Student: How does a nanobody grip a patch where greasy methionine, phenylalanine and tryptophan lie among charged side chains and exposed backbone? The target is the Polynucleotide kinase PNKP phosphatase domain-containing protein.

Target sequence: MNVNELPEAELFDMDGTLCDVRGIRHYVTPPMRDFHAFHMASAFCPPHPEVVERVHEARAKGRKAIIVTARMARYRTVTRKWLEGCEIPFDGIWMRANDDLRKDYVVKKEILTRIRLQYRVVKAHDDNPAVIRLWQEEGIETEIVPGWDDQFTGLPLPGSPEDLARKGL

Starting nanobody: QVQLVESGGGLVQSGDSLRLSCTASGRTKSIFIMGWYRQAPGKRRELVADIFVDDTTNYADSVKGRFTISRDNTKDTVYLQMNSLKPEDTAVYYCNARVVASREQYWGKGTQVTVSS

This is the structural model for those sequences.
Amino acid sequence: MNVNELPEAELFDMDGTLCDVRGIRHYVTPPMRDFHAFHMASAFCPPHPEVVERVHEARAKGRKAIIVTARMARYRTVTRKWLEGCEIPFDGIWMRANDDLRKDYVVKKEILTRIRLQYRVVKAHDDNPAVIRLWQEEGIETEIVPGWDDQFTGLPLPGSPEDLARKGL
Amino acid sequence: QVQLVESGGGLVQSGDSLRLSCTASGRTKSIFIMGWYRQAPGKRRELVADIFVDDTTNYADSVKGRFTISRDNTKDTVYLQMNSLKPEDTAVYYCNARVVASREQYWGKGTQVTVSS
């Protein structure tokens, strides 16, 4: 198969990229650490308008807009409803498996491998420094969405093995 | 821009059943939660039951086992089946909707439920 003949795609992260979760960080800071509440509350968070504009621009270039998120698959309905309700078009949603507690970087690397069977990935949009490094190491042009450092003050990432093992999500 | 219209209220006797309906119109694709609140005279409005887009439901302790919330996805309609009604259930019942990407709530005008002894 000639990879240059695959449809082009751009990757878009959810939390901190498309979805502005700055207003709900308190759900995952001590003492609350309620990650289910965080993900359900994300339905009420506004989109980042600049990132939404990037989705429309990608699709206007004939590229697929693929959502790649570390949210567990049990939150697929929440995620899809939010995208649809915000009128954000997408061509696919790839998520962390429910029992997969590995770091976001590891999960997204495996997702990328599967996406590349069908698409030529030409750009990614993300805010997580470790995931940004992944995209760059994979030779993917990466647009960094700001705000990570202002919202993340040393807490375990939602859904991490460290976090879930301690609190029963 | 969501409008909510309730129906099904009325006067019944203790032990009777009623079924409330709420139909949403407008930008209904953005609705994430629909539910029922009630307000008795001199009291604050309280949650009775709600249903999420993934069909997860929640109930107030005072109505568990007696009331059931359900949804007809083809009509953007939610129902509240109220069984074994008590005088304490007397209130105005309001339909509520919450939409994605907003903290605003949408309310119906309410429907009176009166349960006599």

Tutor: It must cover the nonpolar surface without stranding polar groups. Every structure and effect here is computed, by comparing predicted interfaces, and none is measured. Numbering runs sequentially along each chain, without an antibody scheme, and replacements are always in the binder.

Student: The first step is I31Y+A101Y. I31 grazes target K81, and A101 in CDR3 shares a backbone hydrogen bond with target A43.

Tutor: The pair comes out far behind the starting design in the prediction, with no reliable placement. A tyrosine may not fit where the backbones meet, though either replacement could be responsible.

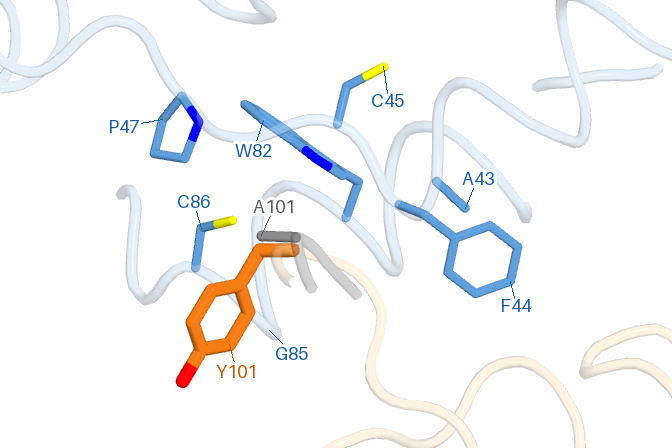
A101Y near target A43, F44 and W82, with the old side chain gray, the new one orange and target residues blue. The close-ups each come from a single predicted structure, whose polar contacts are dashed; the description keeps to bonds found in a majority of the models.

Student: What about F32W+I33V+F52Y? In CDR1, F32 lies against target M40, A43, F44 and V78, and I33 against F44. F52 in CDR2 rests on target M40.

Tutor: Predicted affinity is lower. V33 keeps its contact, but W32 trades target M40 for K81, Y52 only brushes M40, and binder D54 leaves target T77. A101 gains target W82. The larger rings may shift the fit.

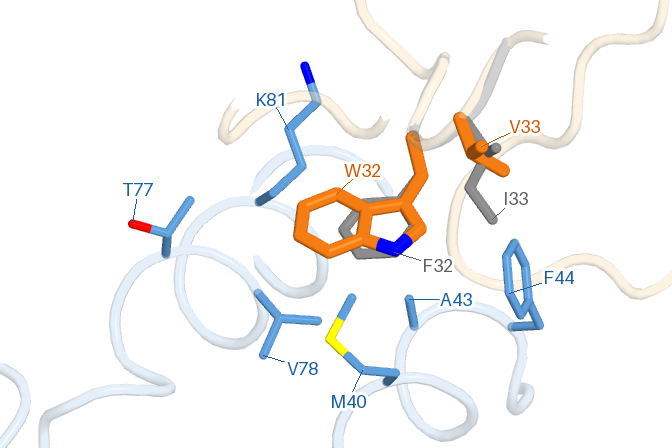
F32W+I33V beside target M40, F44, V78 and K81.

Student: And F52V+V99I? F52 covers target M40, while V99 in CDR3 skims target F44.

Tutor: This comes out ahead in the prediction and becomes the current lead. V52 only brushes M40 and I99 still skims F44, so the contacts don't explain the gain. A ring at 52 appears dispensable.

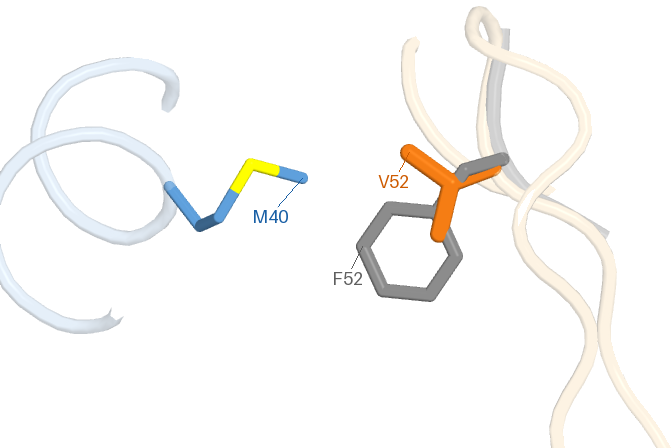
F52V beside target M40.

Student: Then K29Q+N58K+R103L? K29 has a backbone hydrogen bond to target K81. N58 and R103 have no lasting partner.

Tutor: The combination is predicted to be helpful and is carried forward. Q29 keeps the bond, K58 stays unengaged, and L103 grazes target F44. Removing positive charge near K81 could help, as could leucine near a ring, but neither is isolated.

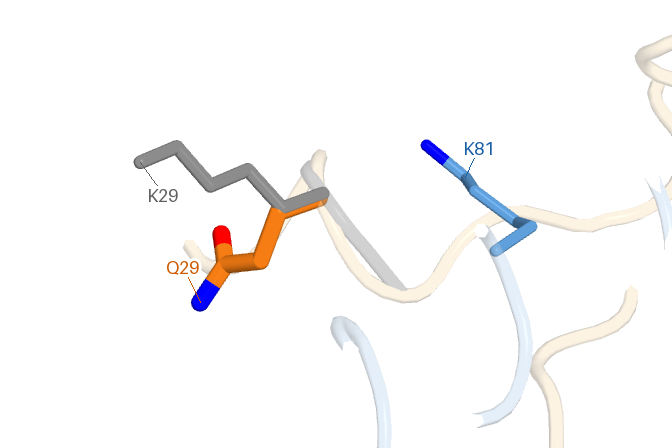
K29Q beside target K81.

Student: How does I33R+V52Y fare? I33 leans on target F44, and V52 brushes target M40.

Tutor: It is predicted to destabilize the complex greatly. Y52 settles against M40, but R33 has no lasting contact. A long, charged side chain may suit this nonpolar patch poorly, although tyrosine at 52 also appears in an earlier setback.

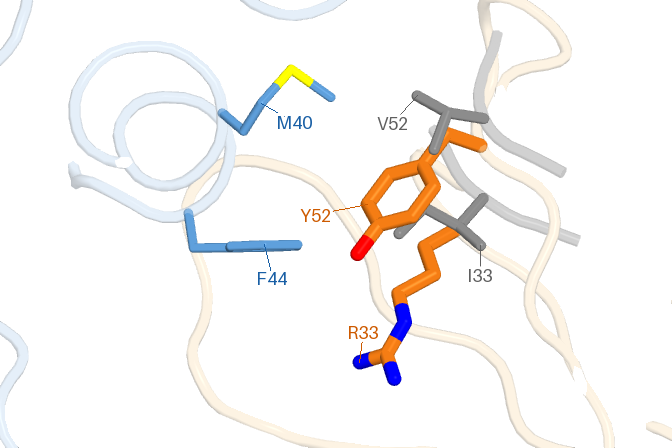
I33R+V52Y near target M40 and F44.

Student: Take I31E+D54S. I31 grazes target K81, and D54 in CDR2 sits against target T77.

Tutor: Predicted affinity is much lower, and the docking becomes uncertain. Glutamate near a lysine sounds attractive, but I31 might support its own loop, or serine might be too short to serve at 54.

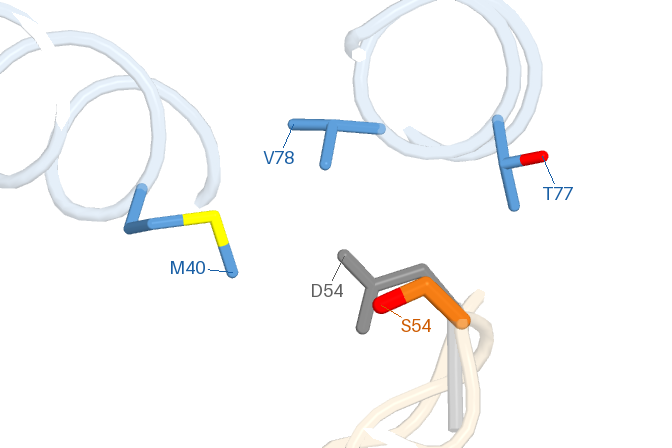
D54S near target M40, T77 and V78.

Student: What of I33L+V53S? I33 contacts target F44, and V53 spans target T77 and K81.

Tutor: In the prediction it falls behind the current lead. L33 only skims F44 and S53 loses T77, although binder I31 gains a backbone hydrogen bond to K81. Serine probably covers the threonine methyl and lysine stalk less well than valine.

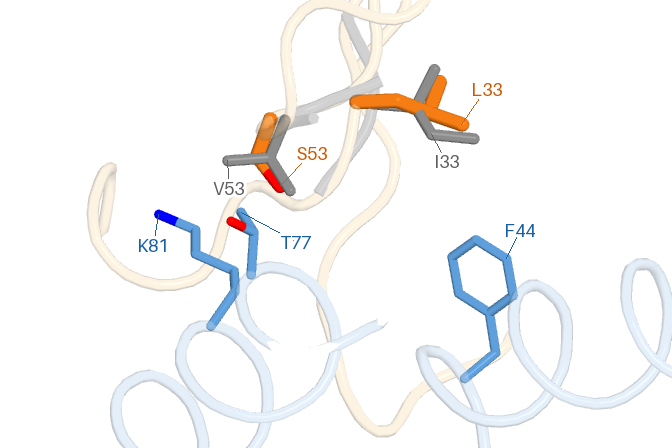
I33L+V53S beside target F44, T77 and K81.

Student: And V53K+S102V? V53 lies on target T77 and K81, while S102 bonds backbone to backbone with target F44.

Tutor: These are predicted to be very harmful, leaving no trustworthy pose. Lysine could repel target K81, and branched valine could disturb the backbone pairing.

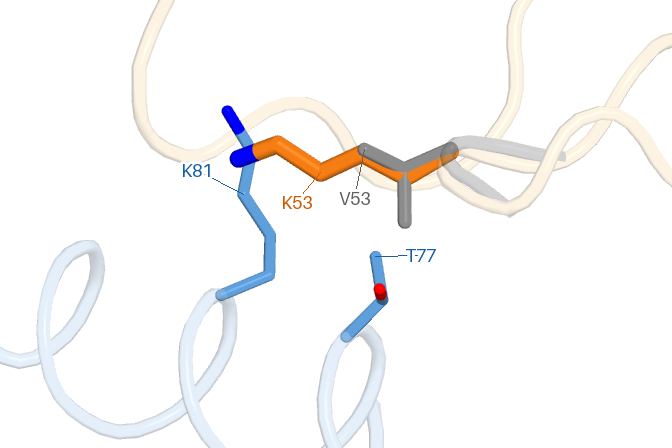
V53K near target T77 and K81.

Student: Consider Q29K+R98F. Q29 has the backbone bond to target K81, and R98 in CDR3 lies along target F44.

Tutor: The variant comes out far behind in the prediction and cannot be placed with confidence. Earlier designs dock with K29, so R98F is the likelier cause. A rigid ring may not fit where flexible arginine does.

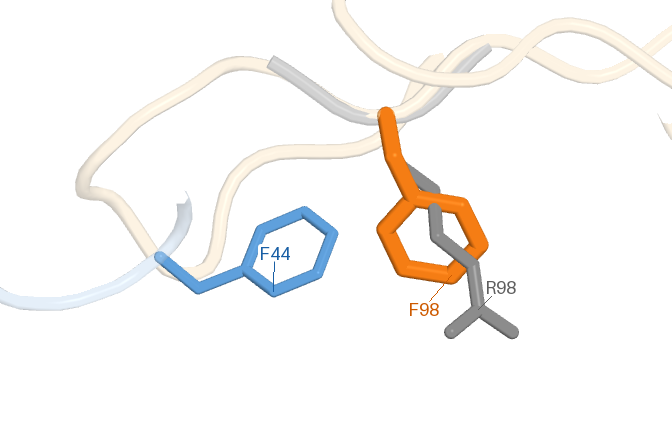
R98F near target F44.

Student: What happens with I33S+Q105S? I33 rests on target F44, and Q105 in CDR3 has no regular contact.

Tutor: Predicted affinity is higher, making this the current lead. S33 gives up F44, and S105 lightly meets target P158 and K167. The framework joins in: binder Y37 hydrogen-bonds to the backbone of target G159 and contacts L164, while binder R45 meets target L169. Smaller side chains may let the target's C-terminal stretch approach, though neither replacement can take sole credit.

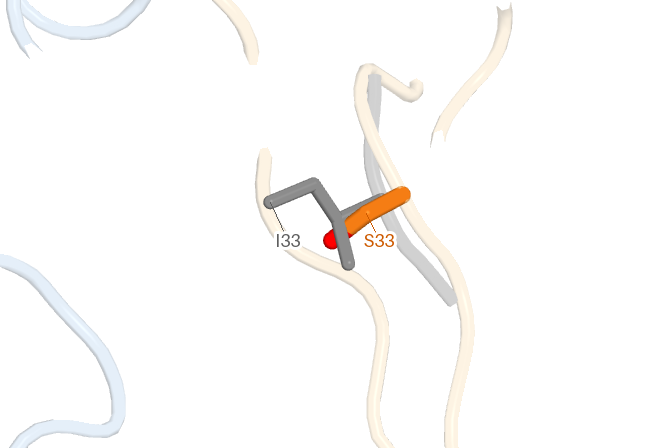
I33S, with no target residue close enough to be drawn.

Student: Next is V53P+S102L. V53 still spans target T77 and K81, and S102 pairs with the backbone of target F44.

Tutor: A large loss of affinity is predicted. P53 keeps only K81, and L102 loses the backbone bond. Binder Q29 and V100 let go of target K81, and D54 of T77. Proline may distort CDR2, or leucine may displace CDR3.

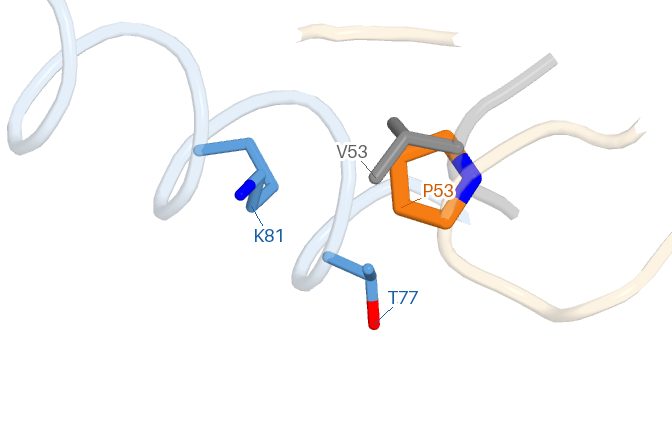
V53P beside target T77 and K81.

Student: How about I99F+V100F+S102R? I99 skims target A43 and F44, V100 nestles against target K81, W82 and G85, and S102 has its bond to F44.

Tutor: Together they are predicted to destabilize the complex severely. F99 still only skims, F100 gains A43 and V78 but leaves G85, and R102 loses the bond. Binder F32 loses target V78, D54 loses T77, and L103 loses a backbone bond to K167. The added bulk probably pries the surfaces apart.

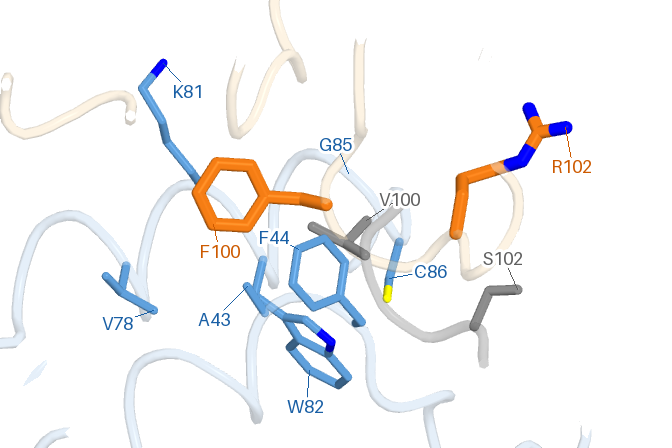
V100F+S102R near target A43, F44, V78, K81 and W82.

Student: And D54E+S102L? D54 touches target T77, and S102 is backbone-bonded to target F44.

Tutor: The prediction puts it far behind. E54 adds a hydrogen bond to T77, and this time L102 keeps the backbone bond, but binder V52 loses target M40 and L103 its bond to K167. Longer side chains may strain the surrounding fit, outweighing the new bond.

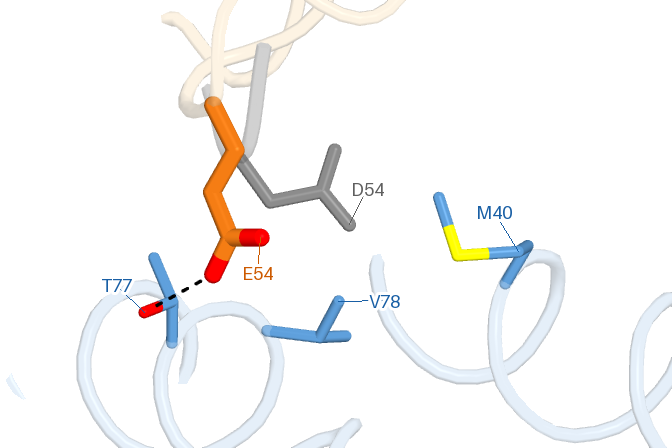
D54E near target M40, T77 and V78.

Student: What about R27G+F32Y+V53I? R27 in CDR1 forms a salt bridge with target E87 and bonds to the G85 backbone. F32 contacts target M40, A43, F44 and V78, and V53 contacts T77 and K81.

Tutor: This set is predicted to be harmful. G27 loses both interactions, Y32 loses M40, and I53 keeps valine's partners. That points toward positions 27 and 32 without separating them.

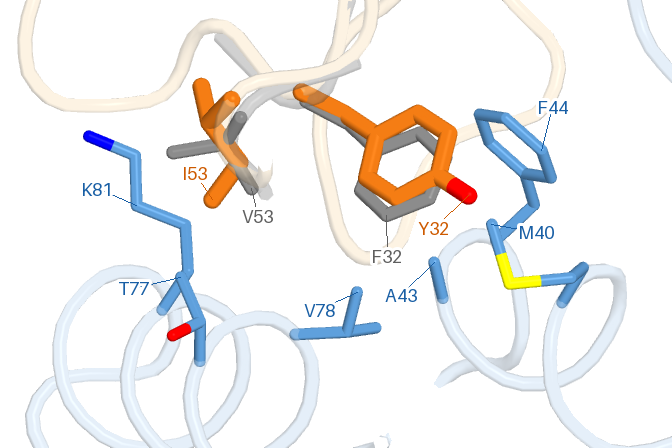
F32Y+V53I beside target M40, F44, T77 and K81.

Student: Then R27M+F32S? R27 holds target E87 and G85, and F32 fills the patch around target F44.

Tutor: Predicted affinity drops sharply, and no dependable pose emerges. Methionine cannot form the salt bridge, and serine would leave the nonpolar patch largely uncovered, so both may contribute.

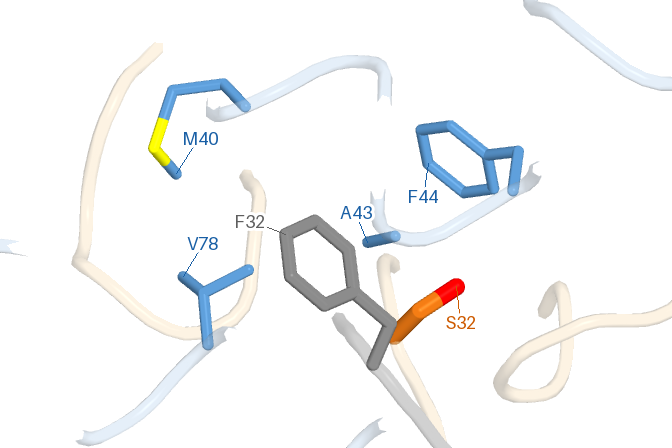
F32S near target M40, A43, F44 and V78.

Student: And R98N+S105D? R98 now lies against target F44 and P158 and bonds to the P158 backbone. S105 lightly meets target P158 and K167.

Tutor: It comes out far behind in the prediction. D105 makes a salt bridge with K167, but N98 retains only F44. Asparagine is probably too short to link both parts of the site, and aspartate may also pay for shedding water.

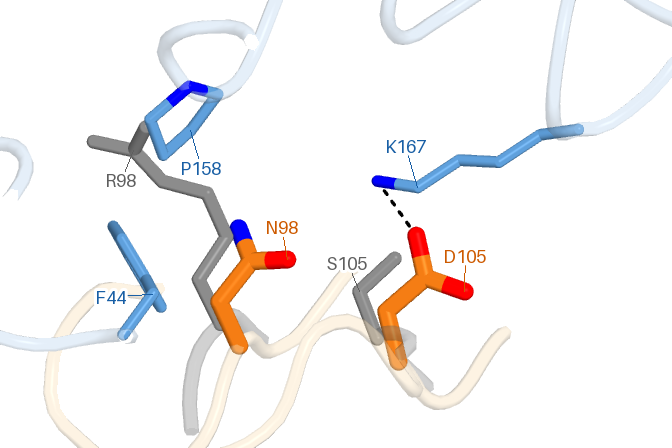
R98N+S105D beside target F44, P158 and K167.

Student: Which design is best overall?

Tutor: The one carrying K29Q+I33S+F52V+N58K+V99I+R103L+Q105S. It is far ahead of the start in the prediction, with a confidently modelled interface. Binder L103 contacts target L155, framework W107 meets target L164 and L169, and binder R44 bonds to the L169 backbone.

Final sequence: QVQLVESGGGLVQSGDSLRLSCTASGRTQSIFSMGWYRQAPGKRRELVADIVVDDTTKYADSVKGRFTISRDNTKDTVYLQMNSLKPEDTAVYYCNARIVASLESYWGKGTQVTVSS

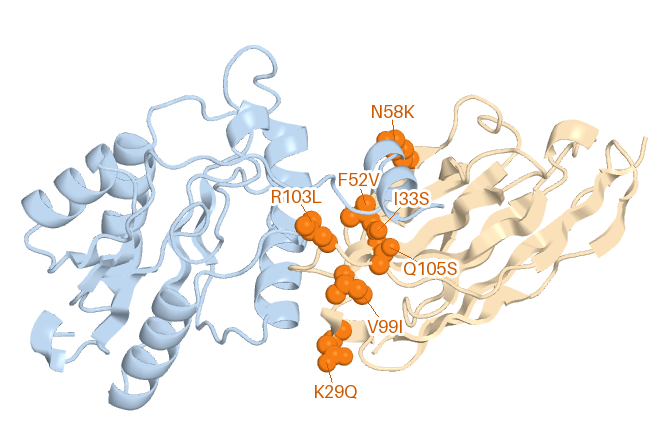
The final complex, with the target pale blue, the binder pale orange and side chains that differ from the start as orange spheres.

Student: So what does this target want from a binder?

Tutor: The predictions favor phenylalanine at binder 32 for the patch of target M40, A43, F44 and V78, and compact valines at 53 and 100 flanking target K81. They favor arginine at 27 for target E87, arginine at 98 to link target F44 and P158, and a short aspartate at 54 beside target T77. Small residues at 101 and 102 suit the backbone pairing with target A43 and F44. Serines at 33 and 105 accompany framework contact with the target's C-terminal stretch.

They disfavor extra bulk at 99 through 102, arginine at 33, tyrosine at 52, and serine, lysine or proline at 53. Since replacements always come in groups, these preferences are inferences. Avoid adding a hydrogen bond or salt bridge at the expense of the fit around it.